# Mutating a nanobody against a bacterial toxin 44 domain

The target, a bacterial toxin 44 domain-containing protein from Verrucomicrobiota, is represented by this sequence: MGGPTVEQRRADIASEQGGDSFVGRRYHVEKTRFWGYVRRPRQSWDKAKLVMIKEDKKRQPDRLSENGPDGQRYGFDNNYEYRLKGYFTGSDSYDPNSNQFLPTFMLTGYEVVNRNPGWLFRPDDRYDPYRITLYPR

The starting binder is a nanobody, numbered sequentially along its chain: QVQLVESGGGLVQAGGSLRLSCAASRSSFGMGYVGWYRQAPGKQRELVADIITESNIDYADSVKGRFTIARDNAKNTAYLQMNSLKPEDTAVYYCNATIIGGPPLSLWGQGTQVTVSS

The two are predicted to dock like this:
């Protein structure tokens, strides 16, 4: 129902400012804490990396809150689109939610770009907070 | 200061092979992300291949089956083996890597020219 058209999504991605930052969306999941998709600017979401997102507390003095502005639930920012600073650690960690090893992205900075960016991979995708099973197609 | 140095470019005939190297200037650091990019005249820089971990390697469709990316963290070096080269592979090839070991650094090399003649 909501979100941009395919053409609008392509245009928005093409207009992104380049550089060494990343574009990402995170999702709170039980046991893993944060699952996410991280890509370079101007890359399509089908090239995004599925990662476990952790915070580099020594290099991120302003933590990305796990609760919303009113101090409530984990997952308040599920599907938010961010500009991220950070790095891949170069090693895998076990993810119990997908029963596979995933790379880890260490977050060192963030900026909210869009709180309601719509679909991730395809216009007919829907985010379900109880079933996070979306993968690049 | 830590720098990435590409090498292994040059002139080669179509069907030939080249092996590009990307080395960090200090051997005490490891590499996390490594990506090889290329830029032909008048075109935007494009991702050719990247590696995050041994289980997370991706290739551009135009190079799958012909190019192989590898990383040797003991030597702080990444490689791009390019086989069955075509004239459309002609470009400046750049290495982008995250250096891990101290404060993480994201670096670009200076680029190395690959020219494939028909």
């Amino acid at each position: 129902m909501g979100g941009p058209t395919v053409e609008q999504r392509r245009a928005d991605i093409a207009s992104e400012q380049g550089g060494d930052s990343f574009v990402g969306r995170r999702y709170h999941v039980e046991k893993t804490r944060f699952w996410g998709y991280v890509r370079r600017p101007r890359q399509s979401w089908d090239k995004a990396k599925l990662v476990m997102i952790k915070e580099d507390k020594k290099r991120q003095p302003d933590r990305l809150s796990e609760n919303g502005p009113d101090g409530q639930r984990y997952g308040f920012d599920n599907n938010y689109e961010y500009r991220l600073k950070g790095y891949f650690t170069g090693s895998d960690s076990y993810d119990p939610n997908s029963n596979q090893f995933l790379p880890t992205f260490m977050l060192t900075g963030y900026e909210v770009v869009n709180r309601n960016p719509g679909w991730l991979f395809r216009p007919d995708d829907r985010y379900d907070p109880y079933r996070i099973t979306l993968y690049p197609r | 200061q830590v720098q990435l140095v590409e090498s292994g470019g040059g002139l080669v005939q179509a069907g030939g092979s080249l092996r590009l190297s990307c080395a960090a200037s200090r051997s005490s650091f490891g590499m996390g992300y490594v990506g090889w990019y290329r830029q032909a005249p008048g075109k935007q820089r494009e991702l050719v291949a990247d590696i995050i971990t041994e289980s997370n390697i991706d290739y551009a469709d135009s190079v799958k089956g012909r190019f192989t990316i590898a990383r040797d963290n003991a030597k702080n070096t990444a490689y791009l083996q390019m086989n069955s080269l075509k004239p459309e592979d002609t470009a400046v090839y750049y290495c982008n890597a995250t250096i891990i070991g101290g404060p993480p650094l994201s670096l670009w090399g200076q680029g190395t020219q690959v020219t494939v003649s028909s």

The target site comprises strand residues Phe22, Lys49, Tyr87, Phe88, Asp92, Phe101 and Pro103, and loop residues Arg40, Arg59, Thr89, Gly90 and Ser91. Initially, the binder's CDR1 meets target Phe88, CDR2 spans Lys49 to Asp92, and CDR3 lies against Tyr87 and Arg59.

Every structure and binding outcome here comes from computation, not experiment. Each variant is made from, and compared with, the best binder so far, called the reference.

## Thr53 to Tyr, Tyr59 to Trp, Gly102 to Leu and Pro103 to Trp

These mutations are expected to weaken binding greatly. In CDR2, Thr53 normally packs against target Gly90, Ser91 and Asp92 and hydrogen-bonds to Asp92, while Tyr59 grazes target Lys47. The two CDR3 residues only brush target Arg59. All four replacements add bulk, but without a reliable pose none can be singled out.

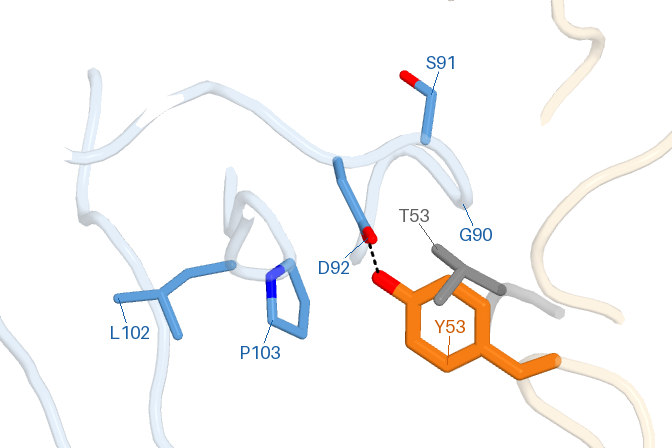
Thr53 to Tyr near target Gly90, Ser91 and Asp92, with the old side chain gray, the new one orange and target residues blue. Here and below, any dashes link polar atoms that lie close in one sampled model; the text counts only contacts that most of the models share.

## Pro104 to Leu

Pro104 to Leu is predicted to be neutral for binding. The CDR3 proline rests on target Arg59 and Tyr87, whereas leucine finds no lasting contact. The contacts do not explain why this costs so little.

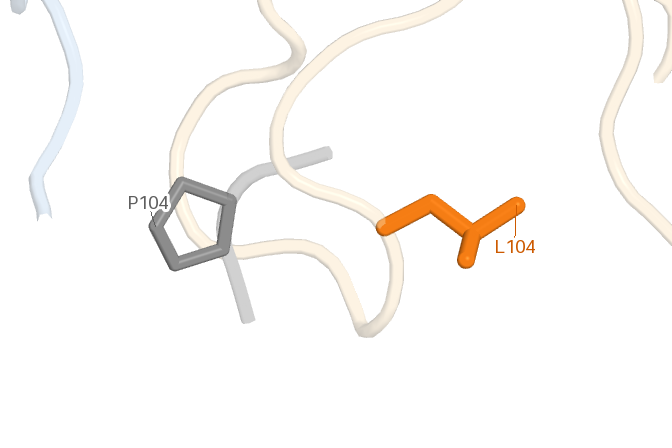
Pro104 to Leu, with the old binder laid onto the new pose and no target residue close enough to draw.

## Asp50 to Gly and Ser106 to Arg

This pair probably binds far more loosely in the model. Glycine removes a CDR2 salt bridge to target Lys49, and arginine adds a long, positive side chain where CDR3 skims target Asp20. No dependable pose emerges, and either mutation could be responsible.

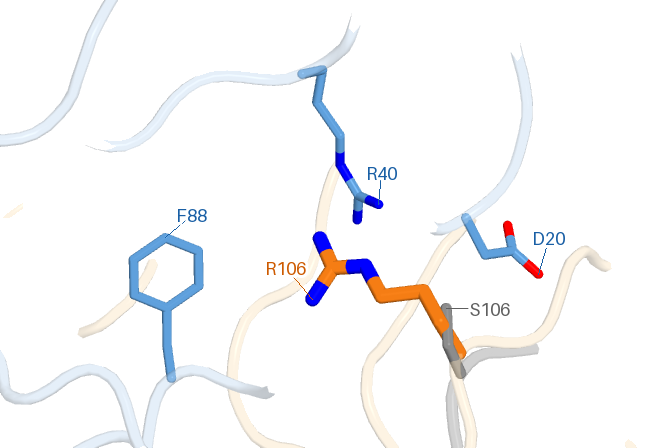
Ser106 to Arg, laid onto the earlier design's pose, with target Asp20, Arg40 and Phe88.

## Thr53 to Val and Tyr59 to Leu

With these two mutations, predicted binding gets much worse, and the pose is uncertain. Valine matches threonine's shape but lacks the hydroxyl that bonds to target Asp92. That loss is a plausible cause, although Leu59 may contribute.

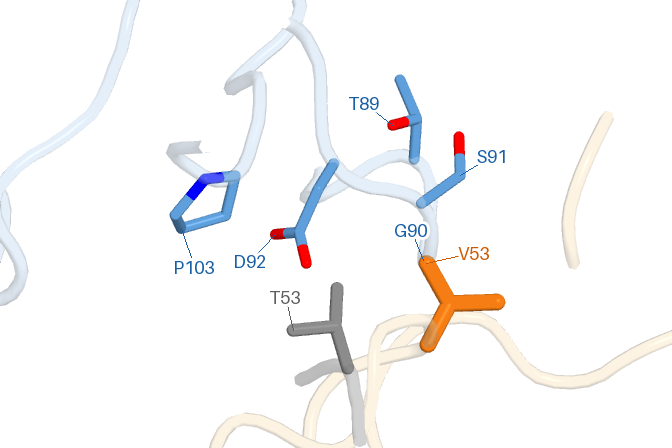
Thr53 to Val, laid onto the earlier design's pose, with target Gly90, Ser91 and Asp92.

## Tyr33 to Lys and Gly102 to Tyr

This variant's modelled engagement with the target fades sharply, leaving no trustworthy pose. Lysine replaces a CDR1 ring that packs against target Phe88, and tyrosine may crowd CDR3 near target Arg59. The two effects cannot be separated.

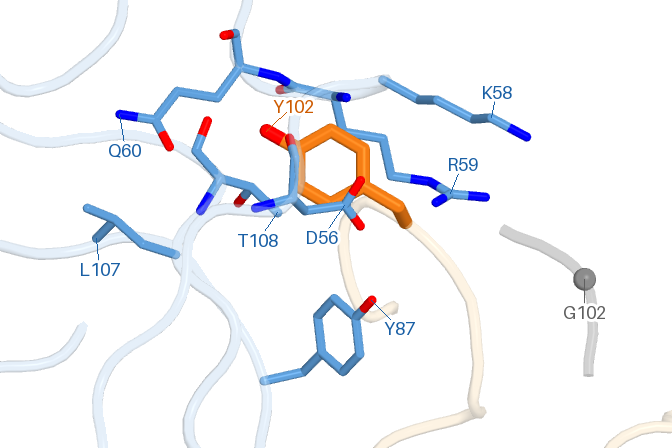
Gly102 to Tyr, laid onto the earlier design's pose, with target Lys58, Arg59 and Tyr87.

## Thr53 to Tyr

Predicted affinity decreases following Thr53 to Tyr alone. The ring touches only target Gly90, and binder positions 53 and 55 both lose their hydrogen bonds to target Asp92. A new bond from binder Asn56 to target Lys49 does not compensate. Tyrosine seems too large to place its hydroxyl where threonine's sits.

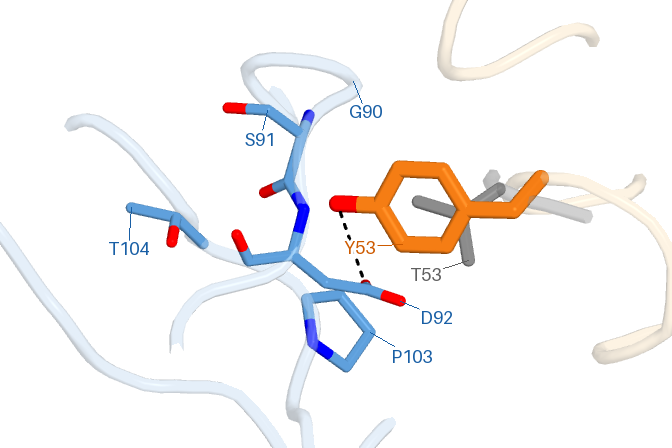
Thr53 to Tyr beside target Gly90, Ser91, Asp92 and Pro103.

## Pro104 to Val

The expectation is that Pro104 to Val strengthens binding, and this variant becomes the reference. Valine keeps the packing against target Tyr87, though not Arg59. Its compact, branched side chain may suit the ring better than the longer leucine, but the contacts alone do not explain the gain over proline.

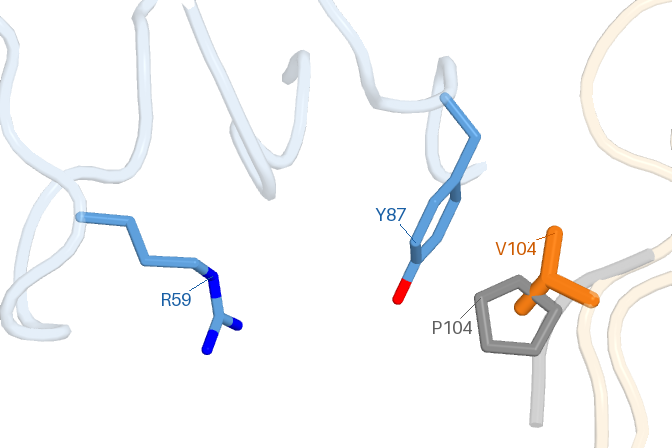
Pro104 to Val beside target Arg59 and Tyr87.

## Thr53 to Asn and Ile100 to Ser

Together these mutations are predicted to be detrimental to binding. Asn53 still hydrogen-bonds to target Asp92 but loses threonine's packing, and binder Ser55 loses its own bond to Asp92. In CDR3, Ser100 gives up isoleucine's contacts with target Tyr87 and Thr89. Binder Tyr37 gains a hydrogen bond to target Arg40, and binder Asp61 a salt bridge to target Lys47, apparently without offsetting these losses.

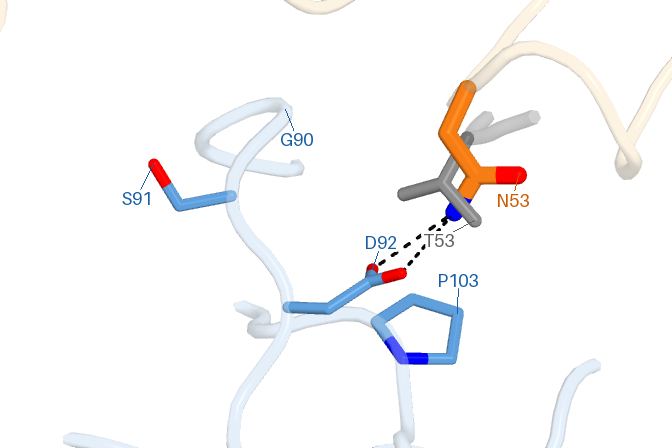
Thr53 to Asn beside target Gly90, Ser91 and Asp92.

## Tyr33 to Asp, Asp50 to Asn, Ser55 to Tyr and Thr98 to Ser

This combination is computed to bind far more loosely than the reference and cannot be placed reliably. It removes the ring against target Phe88, the charge at position 50 facing target Lys49 and a small hydrogen-bond donor to target Asp92. It also trims a CDR3 residue that grazes target Tyr87. The individual costs are unknown.

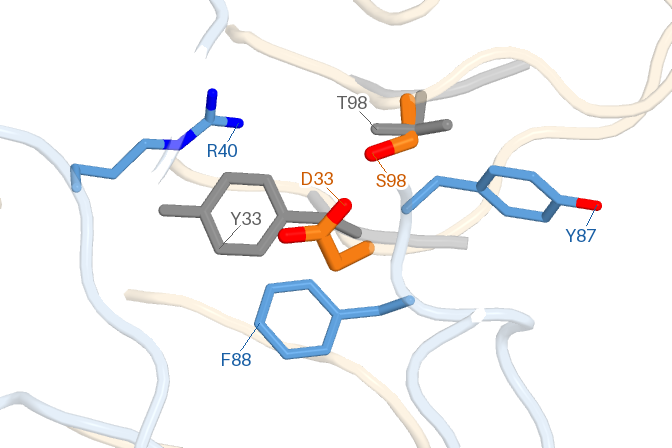
Tyr33 to Asp and Thr98 to Ser, laid onto the earlier design's pose, with target Arg40, Tyr87 and Phe88.

## Ile52 to Gly, Thr53 to Ile, Ile100 to Glu and Val104 to Lys

Here predicted binding gets much worse, with no credible pose. In CDR2, glycine removes a side chain that packs against target Lys49, Phe88 and Pro103, while position 53 loses its hydroxyl. Two charges replace the hydrophobic residues on target Tyr87. Any of these could disrupt the interface.

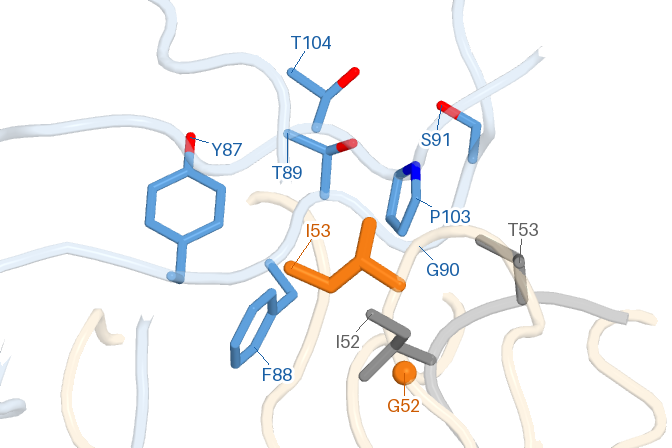
Thr53 to Ile and Ile52 to Gly, laid onto the earlier design's pose, with target Phe88, Gly90, Ser91 and Pro103.

## Ser106 to Thr

The Ser106 to Thr variant's modelled engagement remains about steady, and the reference is kept. A glancing contact with target Asp20 becomes one with target Arg40, as suits a conservative change at the rim.

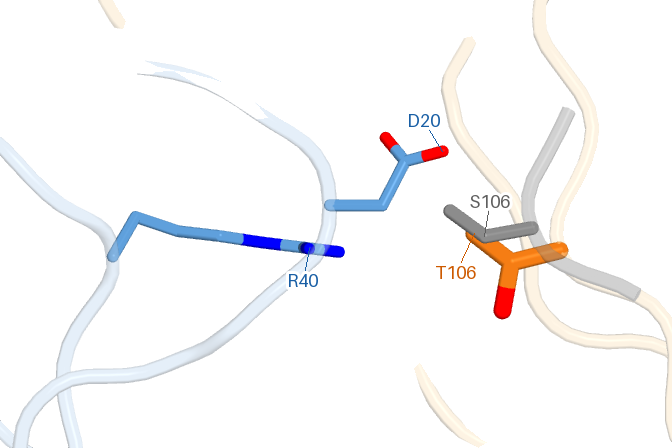
Ser106 to Thr near target Asp20 and Arg40.

## Thr53 to Ser, Glu54 to Arg, Ser55 to Arg and Asn56 to Thr

Predicted affinity increases following these CDR2 mutations, and all four are carried forward. Ser53 preserves the hydrogen bond to target Asp92. Arg55 forms a salt bridge and a backbone hydrogen bond with that aspartate, and packs against it and target Phe101. Arg54 brushes target Gly90 and Asp92, where glutamate had no stable contact, and Thr56 retains the packing on target Pro103. Better charge pairing with Asp92 is a reasonable explanation, though no mutation is isolated.

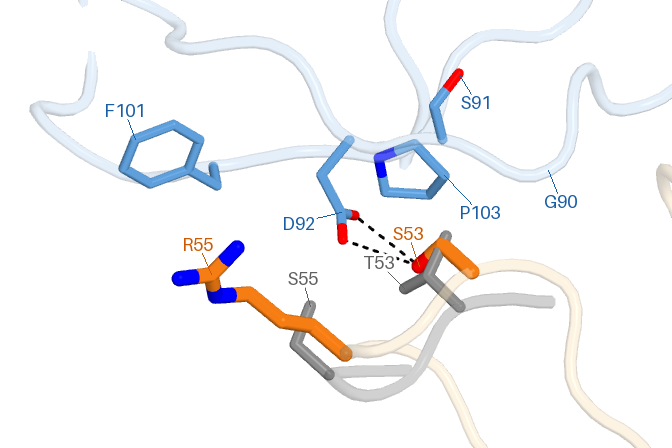
Thr53 to Ser and Ser55 to Arg beside target Asp92, Phe101 and Pro103.

## Met31 to Leu and Ile52 to Trp

These mutations are expected to strengthen binding, and both enter the reference. In CDR1, Leu31 grazes target Thr89 and Gly90 just as methionine does. Trp52 packs against target Lys49 and Phe88, where its broad ring may cover more nonpolar surface, but leaves target Pro103, which binder Ser53 now touches. Binder Arg54 gains a backbone-to-backbone hydrogen bond with target Gly90, and binder Thr56 packs against Lys49.

Binder Asp50 loses its salt bridge to Lys49, so that pairing appears dispensable here. The contacts point to tryptophan as the main contributor, but it is not tested alone.

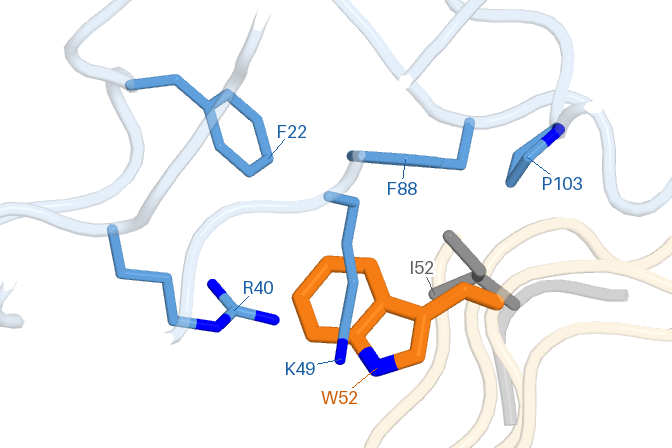
Ile52 to Trp among target Phe22, Lys49, Phe88 and Pro103.

## Asp58 to Leu

Asp58 to Leu is predicted to be highly detrimental to binding, and no convincing pose remains. This CDR2 aspartate forms the remaining salt bridge to target Lys49. Leucine cannot pair with that charge, which suggests that the bridge anchors the interface.

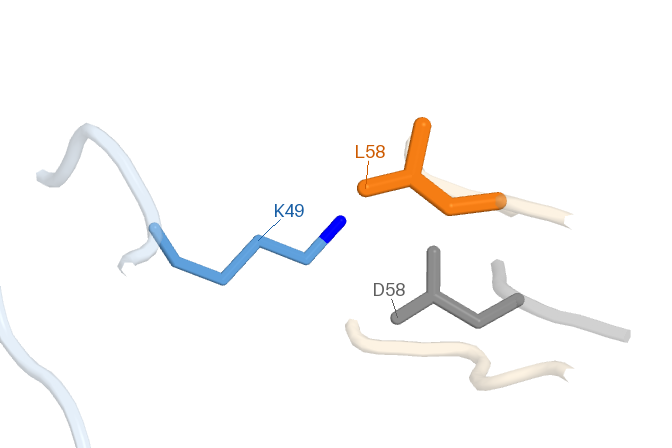
Asp58 to Leu beside target Lys49.

## Leu31 to Val and Arg54 to Glu

This variant is probably indistinguishable from the reference in predicted binding, and is not adopted. Val31 still only skims target Thr89 and Gly90. Glu54 keeps the backbone bond to Gly90, packs against target Ser91 and hydrogen-bonds to the backbone of target Asp92, perhaps offsetting repulsion between the two acids.

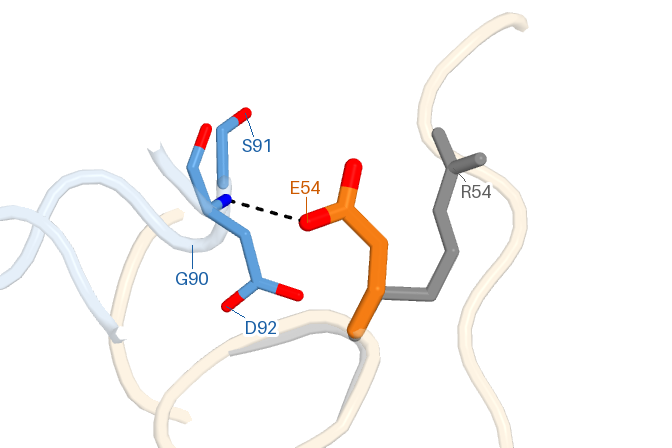
Arg54 to Glu beside target Gly90, Ser91 and Asp92.

## The resulting design and what the target favors

The best design carries Leu31, Trp52, Ser53, Arg54, Arg55, Thr56 and Val104. It has a confidently modelled interface and is predicted to bind far better than the start.

Its sequence is: QVQLVESGGGLVQAGGSLRLSCAASRSSFGLGYVGWYRQAPGKQRELVADIWSRRTIDYADSVKGRFTIARDNAKNTAYLQMNSLKPEDTAVYYCNATIIGGPVLSLWGQGTQVTVSS

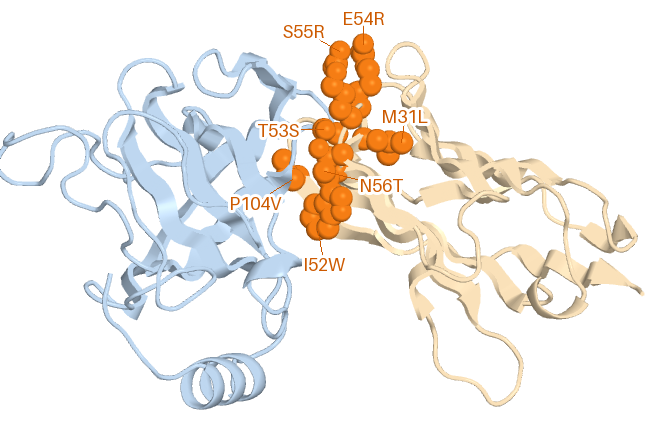
The final complex, with the target pale blue, the binder pale orange and side chains that differ from the start as orange spheres.

The predictions favor an interface carried largely by CDR2. The clearest requirement is an acid at binder position 58 to pair with target Lys49. Less directly, they support a large aromatic at 52 against target Lys49 and Phe88, a small hydroxyl at 53 for target Asp92, and arginine at 55 reaching Asp92 and Phe101. Position 54 binds through its backbone and appears to tolerate either charge.

In CDR3, the predictions favor compact hydrophobic side chains, Ile100 and Val104, against target Tyr87. Binder Gly101 and Gly102 hydrogen-bond to target Arg59 through their backbones. Positions 31 and 106 accept conservative changes.

The changes to avoid are removing the acid at 58 and placing a bulky residue at 53. Nonpolar residues at 53, charges against target Tyr87, replacing binder Tyr33 and enlarging binder Gly102 also look unfavorable, although each is seen only alongside other mutations.